# Designing a minibinder against ferrous iron transport protein A

The target is ferrous iron transport protein A from Chloroflexota, or possibly one domain of it.

Target sequence: MSEVEVTDSFPLMFAEKGEVVWLTEIRSGDKLRRRLNELGLYVGMEVRVVQGSNSGPMILAVKNDTRLAVGRGMAQKIMVKRSKGAE

The 92-residue starting binder: QSLLEELGFSSPKGKKKLEKILGKILVKVLRVMKKLEEKGLEEYYSSEENQNFYKEELRKRGYSEEQVEAIMDYLNGNDVIISQNEAERYLQ

Modelled complex:
């Protein structure tokens, strides 16, 4: 996949429970980006939203049944798009 | 002078201590959610119930209602990320 359509991306905080999304961009400084990468969150991966951001932290499922809790401030900085690449 | 500064959570060392506390609570939340998911009952664990679970766990640790609210505001409003795998290491 040589192209990423960044204009179709939306902030992770708006993803709903049960959605599978594709990370397109992390809009943060290098320190925070490296920490996310160390915890298994990186651009170009798919994640599933286990719990949305209504009134608490988001909970994400990543590879190998690993869970991450993400605050809303962070969820605003992570850009995603709905996974249409399954076609 | 914020309440988090009075609790000692504003320094790098204090933030790490706070993250360990929140990570231990996250592990408990994730275990409850997994059991509910296995029974088809996950819709009974809303975002509101998740937030209330964190608050109750903080109250058990002796924080006042004002301190609990300050900690929850930090968790929700800042660049906080908590990994289940890292948090489980703190419980061993």
């Amino acid at each position: 996949m040589s192209e990423v359509e960044v204009t179709d991306s939306f902030p992770l905080m708006f993803a709903e429970k049960g959605e599978v999304v594709w990370l397109t961009e992390i809009r943060s400084g290098d320190k925070l980006r490296r920490r996310l990468n160390e915890l298994g969150l990186y651009v170009g991966m798919e994640v599933r939203v286990v719990q949305g951001s209504n009134s608490g932290p988001m909970i994400l499922a990543v590879k190998n049944d690993t869970r991450l809790a993400v605050g809303r401030g962070m969820a605003q900085k992570i850009m995603v798009k709905r996974s249409k690449g399954a076609e | 002078q914020s309440l988090l500064e009075e609790l000692g959570f504003s320094s790098p060392k204090g933030k790490k201590k706070l993250e360990k506390i929140l990570g231990k609570i996250l592990v408990k939340v994730l275990r409850v959610m997994k059991k509910l998911e296995e029974k088809g009952l996950e819709e009974y664990y809303s975002s509101e119930e998740n937030q209330n679970f964190y608050k109750e766990e903080l109250r058990k640790r002796g924080y006042s209602e004002e301190q609990v609210e300050a900690i929850m505001d930090y968790l929700n409003g800042n660049d906080v990320i908590i990994s289940q795998n890292e948090a489980e290491r703190y419980l061993q």

The target's site spans strands carrying Ile59 and Asp65 to Val70, a loop from Gly52 to Pro57, and a helical patch where Leu32, Leu36, Leu39 and Met74 lie alongside Arg35 and Lys77.

All structures and binding effects here are computed, not measured. Each design is made from, and compared with, the best design so far, and changes carry forward only where stated.

## The binder's extended loop and the target's Pro57 loop

V80P changes a residue in the binder's extended loop whose backbone hydrogen-bonds to that of target Gly71. The change is predicted to diminish binding, and no reliable pose emerges. Proline lacks an amide hydrogen and restricts the backbone, either of which could disrupt the pairing.

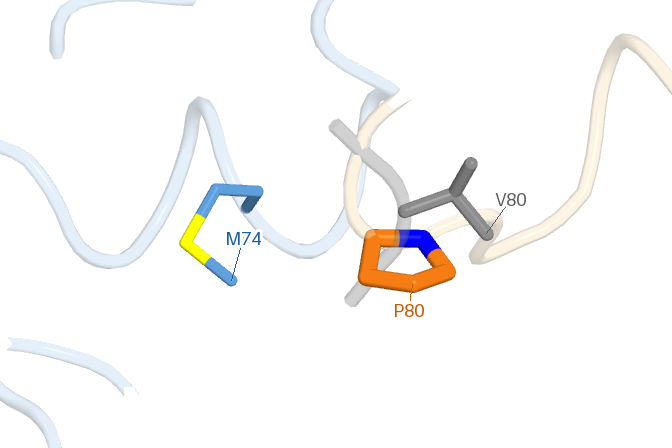
V80P near target Met74, with the old side chain gray, the new one orange and target residues blue. Each close-up shows one of several predicted models, with close polar atoms joined by dashes; a bond that most other predictions lack is treated as absent in the text.

N50Q and L75F come together. In binder helix 3, Asn50 only grazes target Pro57 and Ile59, while Leu75 in helix 4 rests on that proline. The pair scores above the start and is kept. Both new side chains contact target Pro57, and Gln50 hydrogen-bonds to its backbone. Longer reach or a broader surface could be responsible.

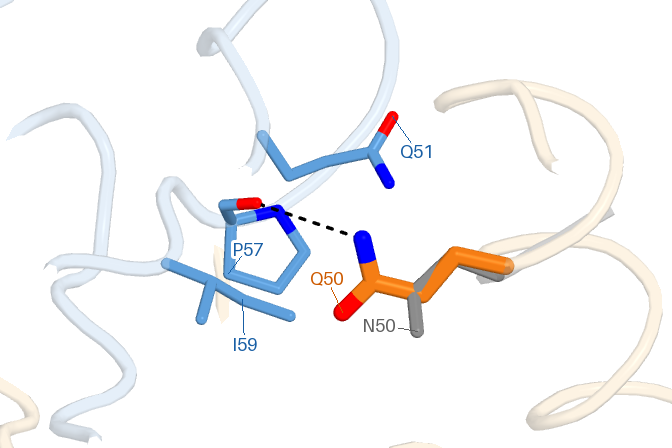
N50Q beside target Gln51, Pro57 and Ile59.

K34R, S46N and F75V alter, respectively, a salt bridge to target Asp65, a glancing contact with target Gln51 and the ring on target Pro57. The result is a predicted loss. Binder Val75 hardly reaches the proline, and Arg34 keeps the bridge but approaches the positive target Arg67. Either could outweigh Asn46's new backbone hydrogen bond.

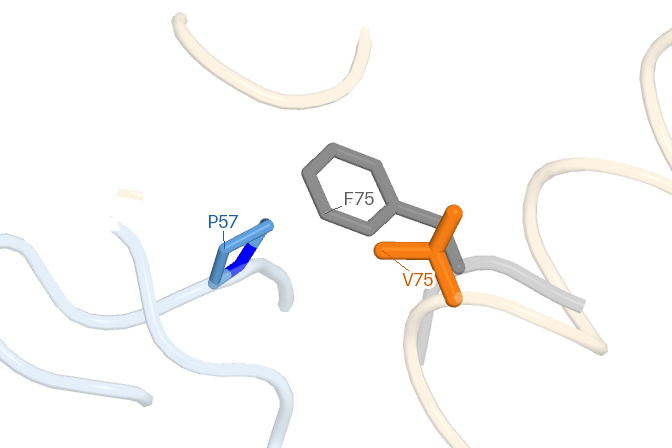
F75V beside target Pro57.

S47T adds a methyl group in binder helix 3, where serine makes backbone hydrogen bonds to target Gln51 and Ser55. This is expected to hurt. Threonine touches target Ser55 but loses those bonds, suggesting that a branched side chain fits poorly against this loop.

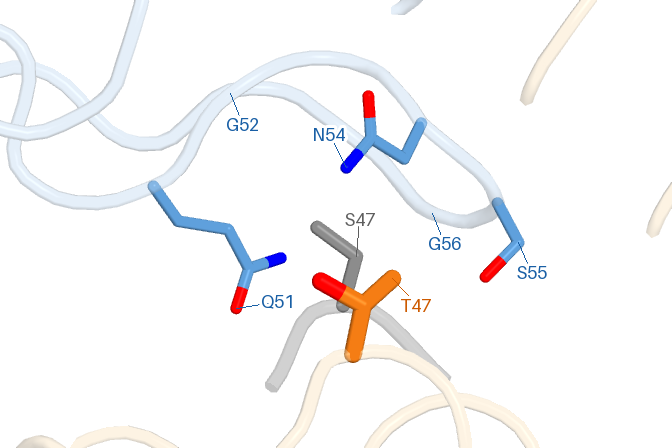
S47T among target Gln51, Gly52 and Asn54 to Gly56.

E42D shortens a binder loop residue whose backbone bonds to target Lys17, while Q50R replaces the glutamine on target Pro57. The design scores below the best so far. Both hydrogen bonds survive and the arginine contacts target Gln51 and Ile59, so the local contacts offer no clear explanation.

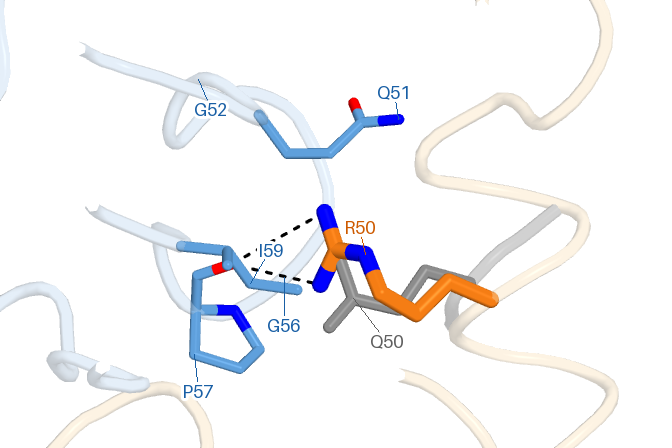
Q50R near target Gln51, Pro57 and Ile59.

## The target's strands and their flanks

Q84E adds a charge in binder helix 5, where glutamine lies against target Arg67 and bonds to its backbone. The variant is predicted to bind more weakly, although its contacts are unchanged. No salt bridge forms, so the carboxylate may be shedding water without compensation.

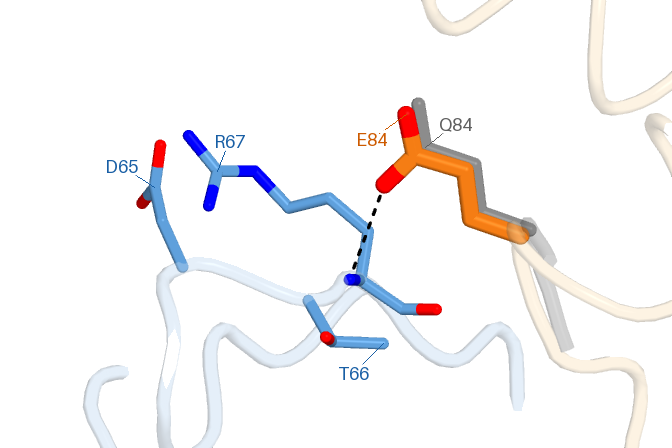
Q84E beside target Asp65, Thr66 and Arg67.

L26M changes a helix 2 leucine resting on target Ala69. With it, D79F replaces a loop aspartate that touches target Leu32 and Met74 and pairs with target Lys77. Together they are predicted to diminish binding. The methionine makes little contact, and the phenylalanine trades the salt bridge and packing for a backbone bond to target Gly71. Both may contribute.

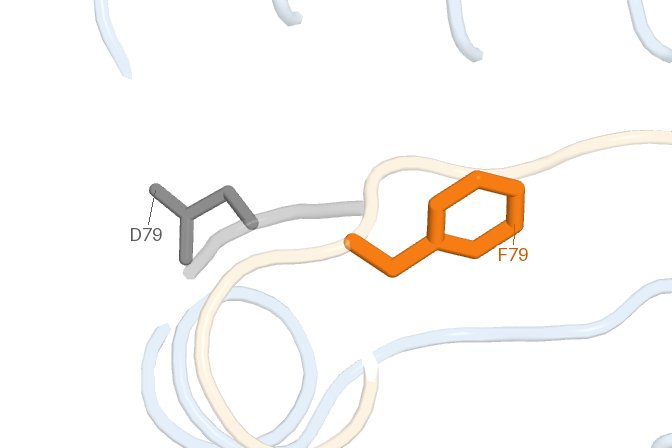
D79F, with the old binder laid onto the new pose and no target residue close enough to draw.

S47V replaces the serine bonded to target Gln51 and Ser55, and S83D a loop serine that skims target Leu39, Arg67 and Leu68. A predicted loss follows. Binder Asp83 settles against both leucines, but Val47 loses the hydrogen bonds, as threonine did, again suggesting trouble with branching.

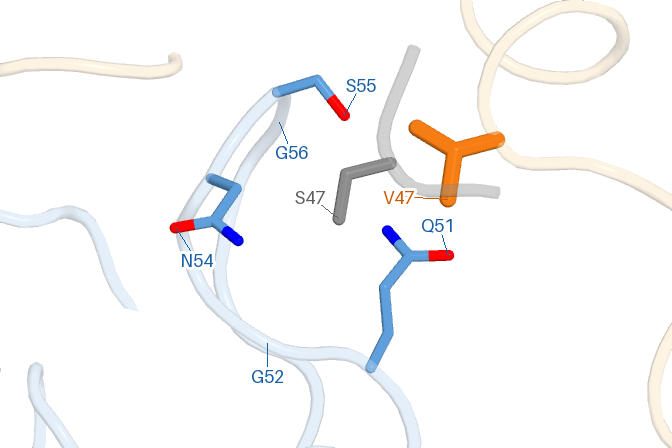
S47V among target Gln51, Gly52 and Asn54 to Gly56.

Y54F removes the hydroxyl from a helix 3 tyrosine at the fringe of target Pro57. It is expected to help and carries forward. The phenylalanine has no lasting target contact, but binder Tyr45 and Ser46 gain backbone bonds to target Lys17 and Gln51, respectively. The effect is probably indirect.

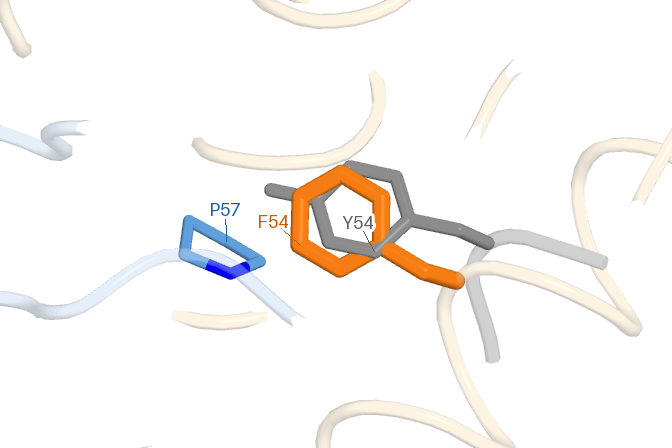
Y54F near target Pro57.

Q50F, D79I and V80L replace the binder residues that bond to target Gln51 and Pro57, pair with target Lys77, and meet the backbone of target Gly71, respectively. This design scores far below the best so far. Leu80 preserves the binder's backbone pairing, but Phe50 and Ile79 offer only nonpolar contact. The lost polar interactions are plausible causes, though this design cannot separate them.

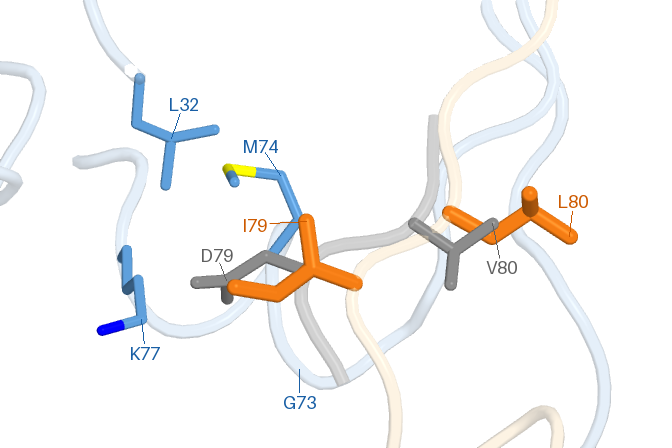
D79I and V80L near target Leu32, Gly73, Met74 and Lys77.

L26F enlarges the helix 2 leucine, which currently touches target Ile59 and Ala69. It is predicted to boost binding and is kept. The ring holds those contacts and extends to target Arg67 and Leu68, probably covering the strand surface more fully.

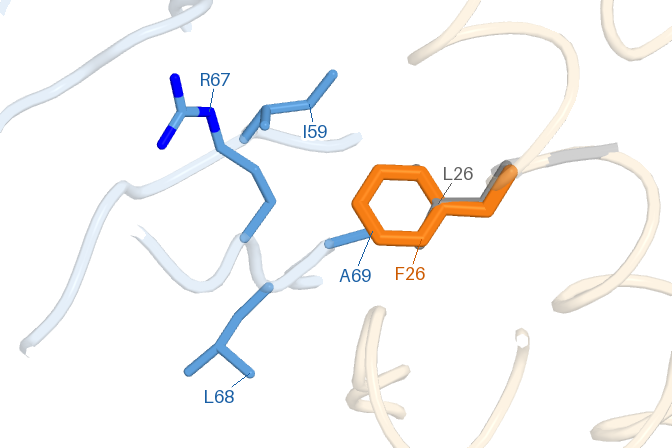
L26F against target Ile59, Arg67, Leu68 and Ala69.

## The target's helical patch and neighboring strand

E42Y changes the residue bonded to target Lys17, and I81D the loop isoleucine nestled among target Leu36, Leu39, Val70 and Met74. The predicted loss is large, and the binder cannot be placed reliably. Putting a charge into that hydrophobic cluster is the likelier cause, though neither change is tested alone.

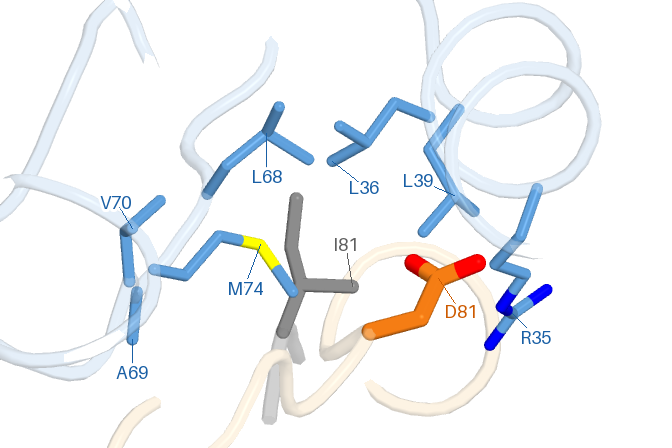
I81D laid onto the earlier design's pose, near target Leu36, Leu39, Val70 and Met74.

N78D alters a binder loop residue that only brushes target Gly73 and Met74. Predicted binding is essentially unchanged. A backbone bond to target Gly73 appears while others to target Lys17 and Gln51 disappear, perhaps balancing out. The asparagine stays.

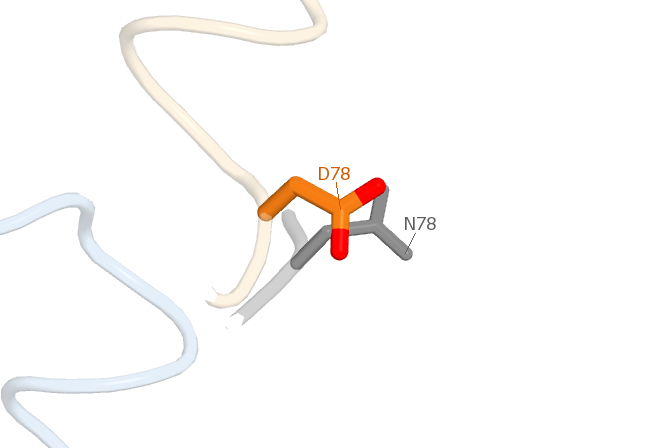
N78D, with no target residue close enough to draw.

D79I, now alone, replaces the aspartate that touches target Leu32 and pairs with target Lys77. The design is predicted to bind much more weakly. Isoleucine contacts target Leu32, Met74 and Lys77, so extra packing apparently cannot replace the salt bridge.

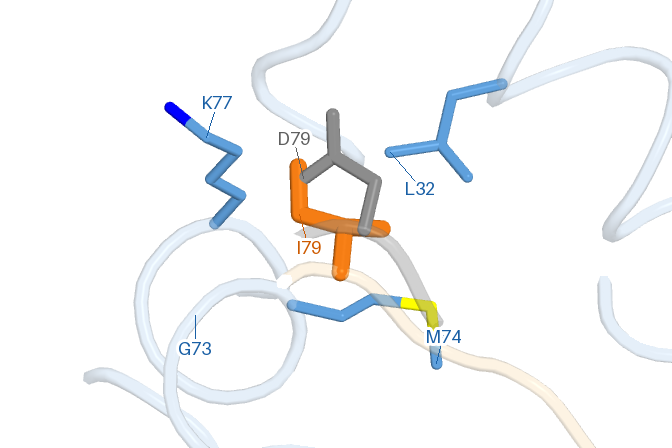
D79I near target Leu32, Gly73, Met74 and Lys77.

I82Y changes a loop residue whose backbone pairs with that of target Ala69. It is expected to hurt badly, and no dependable pose results. Although the original bond uses only backbone atoms, a bulky ring may keep the loop from lining up with the strand.

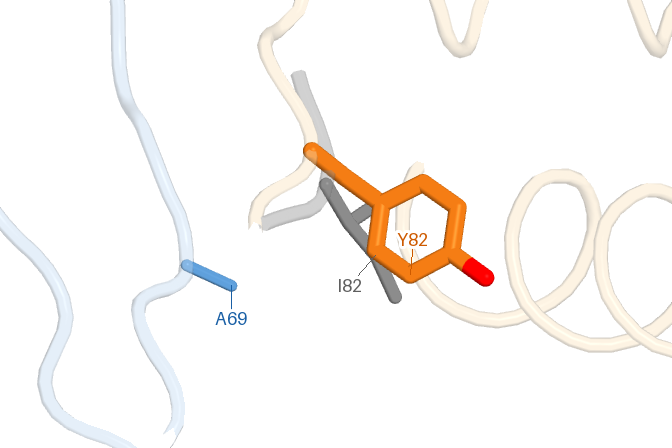
I82Y beside target Ala69.

F26M replaces the binder ring spanning target Ile59 and Arg67 to Ala69. It scores far below the best design so far, leaving the binder's placement uncertain. Flexible methionine presumably cannot reproduce the ring's broad, rigid surface.

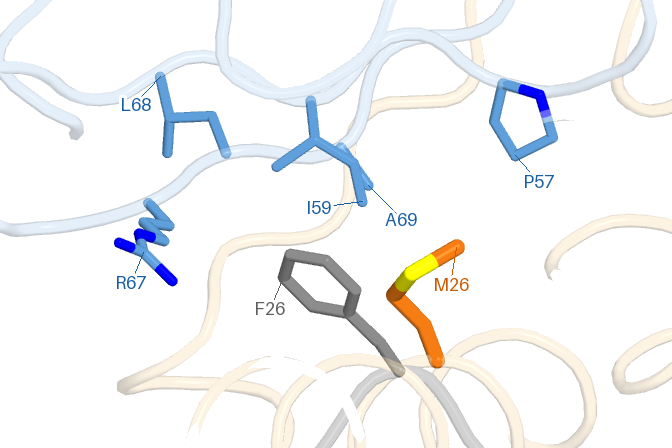
F26M near target Pro57, Ile59 and Arg67 to Ala69.

## Around the target's Gly56 and Pro57

F54Y, N76L and N85K are combined. Binder Phe54 has no stable target contact, Asn76 in helix 4 pairs with the backbone of target Arg72 and Gly73, and Asn85 in helix 5 bonds to target Thr66. The result is a predicted gain, and all three are kept.

Binder Leu76 retains the pairing and adds contact with target Gly56 and Pro57. The restored tyrosine also meets that proline, and the lysine makes a backbone bond to target Thr66. Better coverage of the proline may explain the gain, but no single change can be credited, particularly as phenylalanine was earlier favored at position 54.

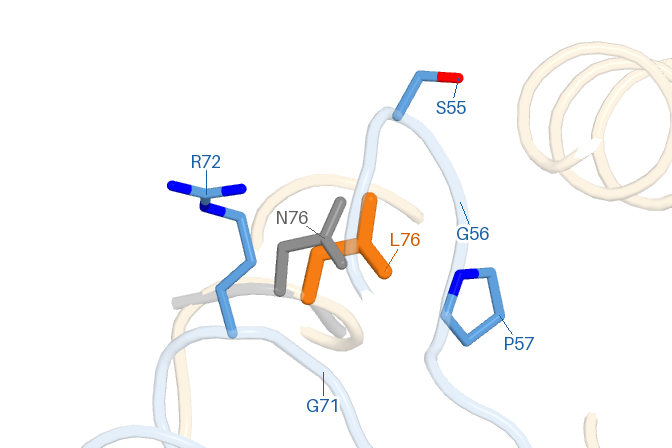
N76L among target Ser55, Gly56, Pro57, Gly71 and Arg72.

L41E changes a binder loop residue with no persistent target contact, while S47V replaces the serine now bonded to the backbone of target Ser55 and Gly56. The pair is predicted to diminish binding. The glutamate finds no partner, and the valine touches the target loop without hydrogen-bonding, consistent with a preference for serine.

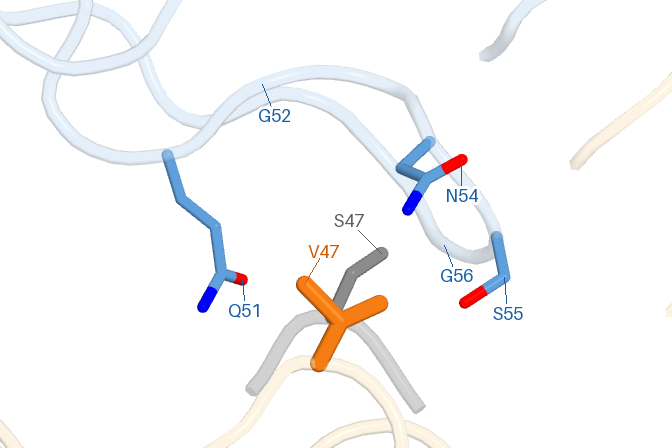
S47V beside target Gln51, Ser55 and Gly56.

Q50V shortens the helix 3 glutamine that touches target Pro57 and Ile59 and bonds to the proline's backbone. The variant is predicted to bind more tightly and is kept. Valine retains only the proline contact, but binder Glu42 and Tyr45 regain bonds to target Lys17, with Glu42 adding a salt bridge. The smaller side chain may let this region settle differently.

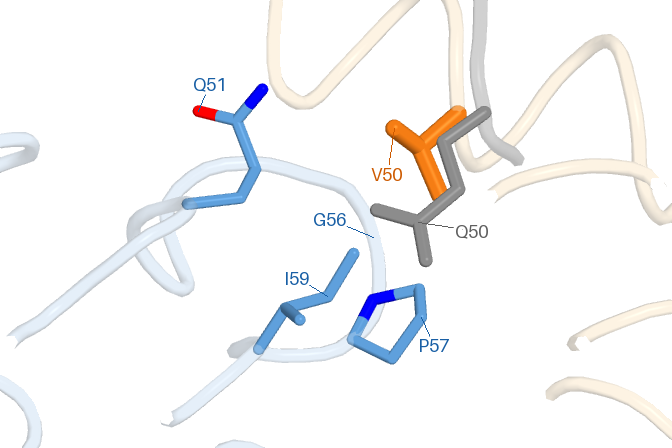
Q50V near target Gln51, Gly56, Pro57 and Ile59.

## The whole interface

That design is the best overall and scores far above the start, with a confidently predicted interface. Its net changes are L26F, N50V, L75F, N76L and N85K.

Its sequence: QSLLEELGFSSPKGKKKLEKILGKIFVKVLRVMKKLEEKGLEEYYSSEEVQNFYKEELRKRGYSEEQVEAIMDYFLGNDVIISQKEAERYLQ

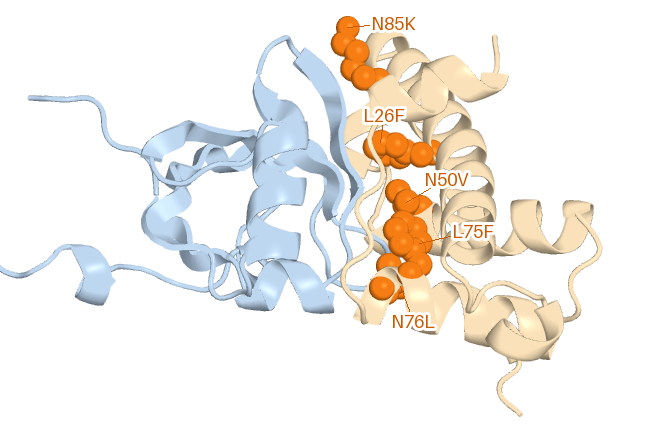
The final complex, with the target pale blue, the binder pale orange and side chains that differ from the start as orange spheres.

The predictions favor a binder loop that pairs its backbone with the target strand through Ile82, seats hydrophobic Ile81 in the helical patch, and offers acidic Asp79 to target Lys77. They also favor an aromatic ring at binder position 26 across the strands, a small hydrogen-bonding serine at 47 and neutral glutamine at 84. Binder Val50, Tyr54, Phe75 and Leu76 give target Pro57 nonpolar surroundings, though the last two are supported only by combined changes.

The predictions disfavor proline at binder position 80, tyrosine at 82, methionine at 26, branching at 47, hydrophobic replacements at 79 and, probably, a charge at 81.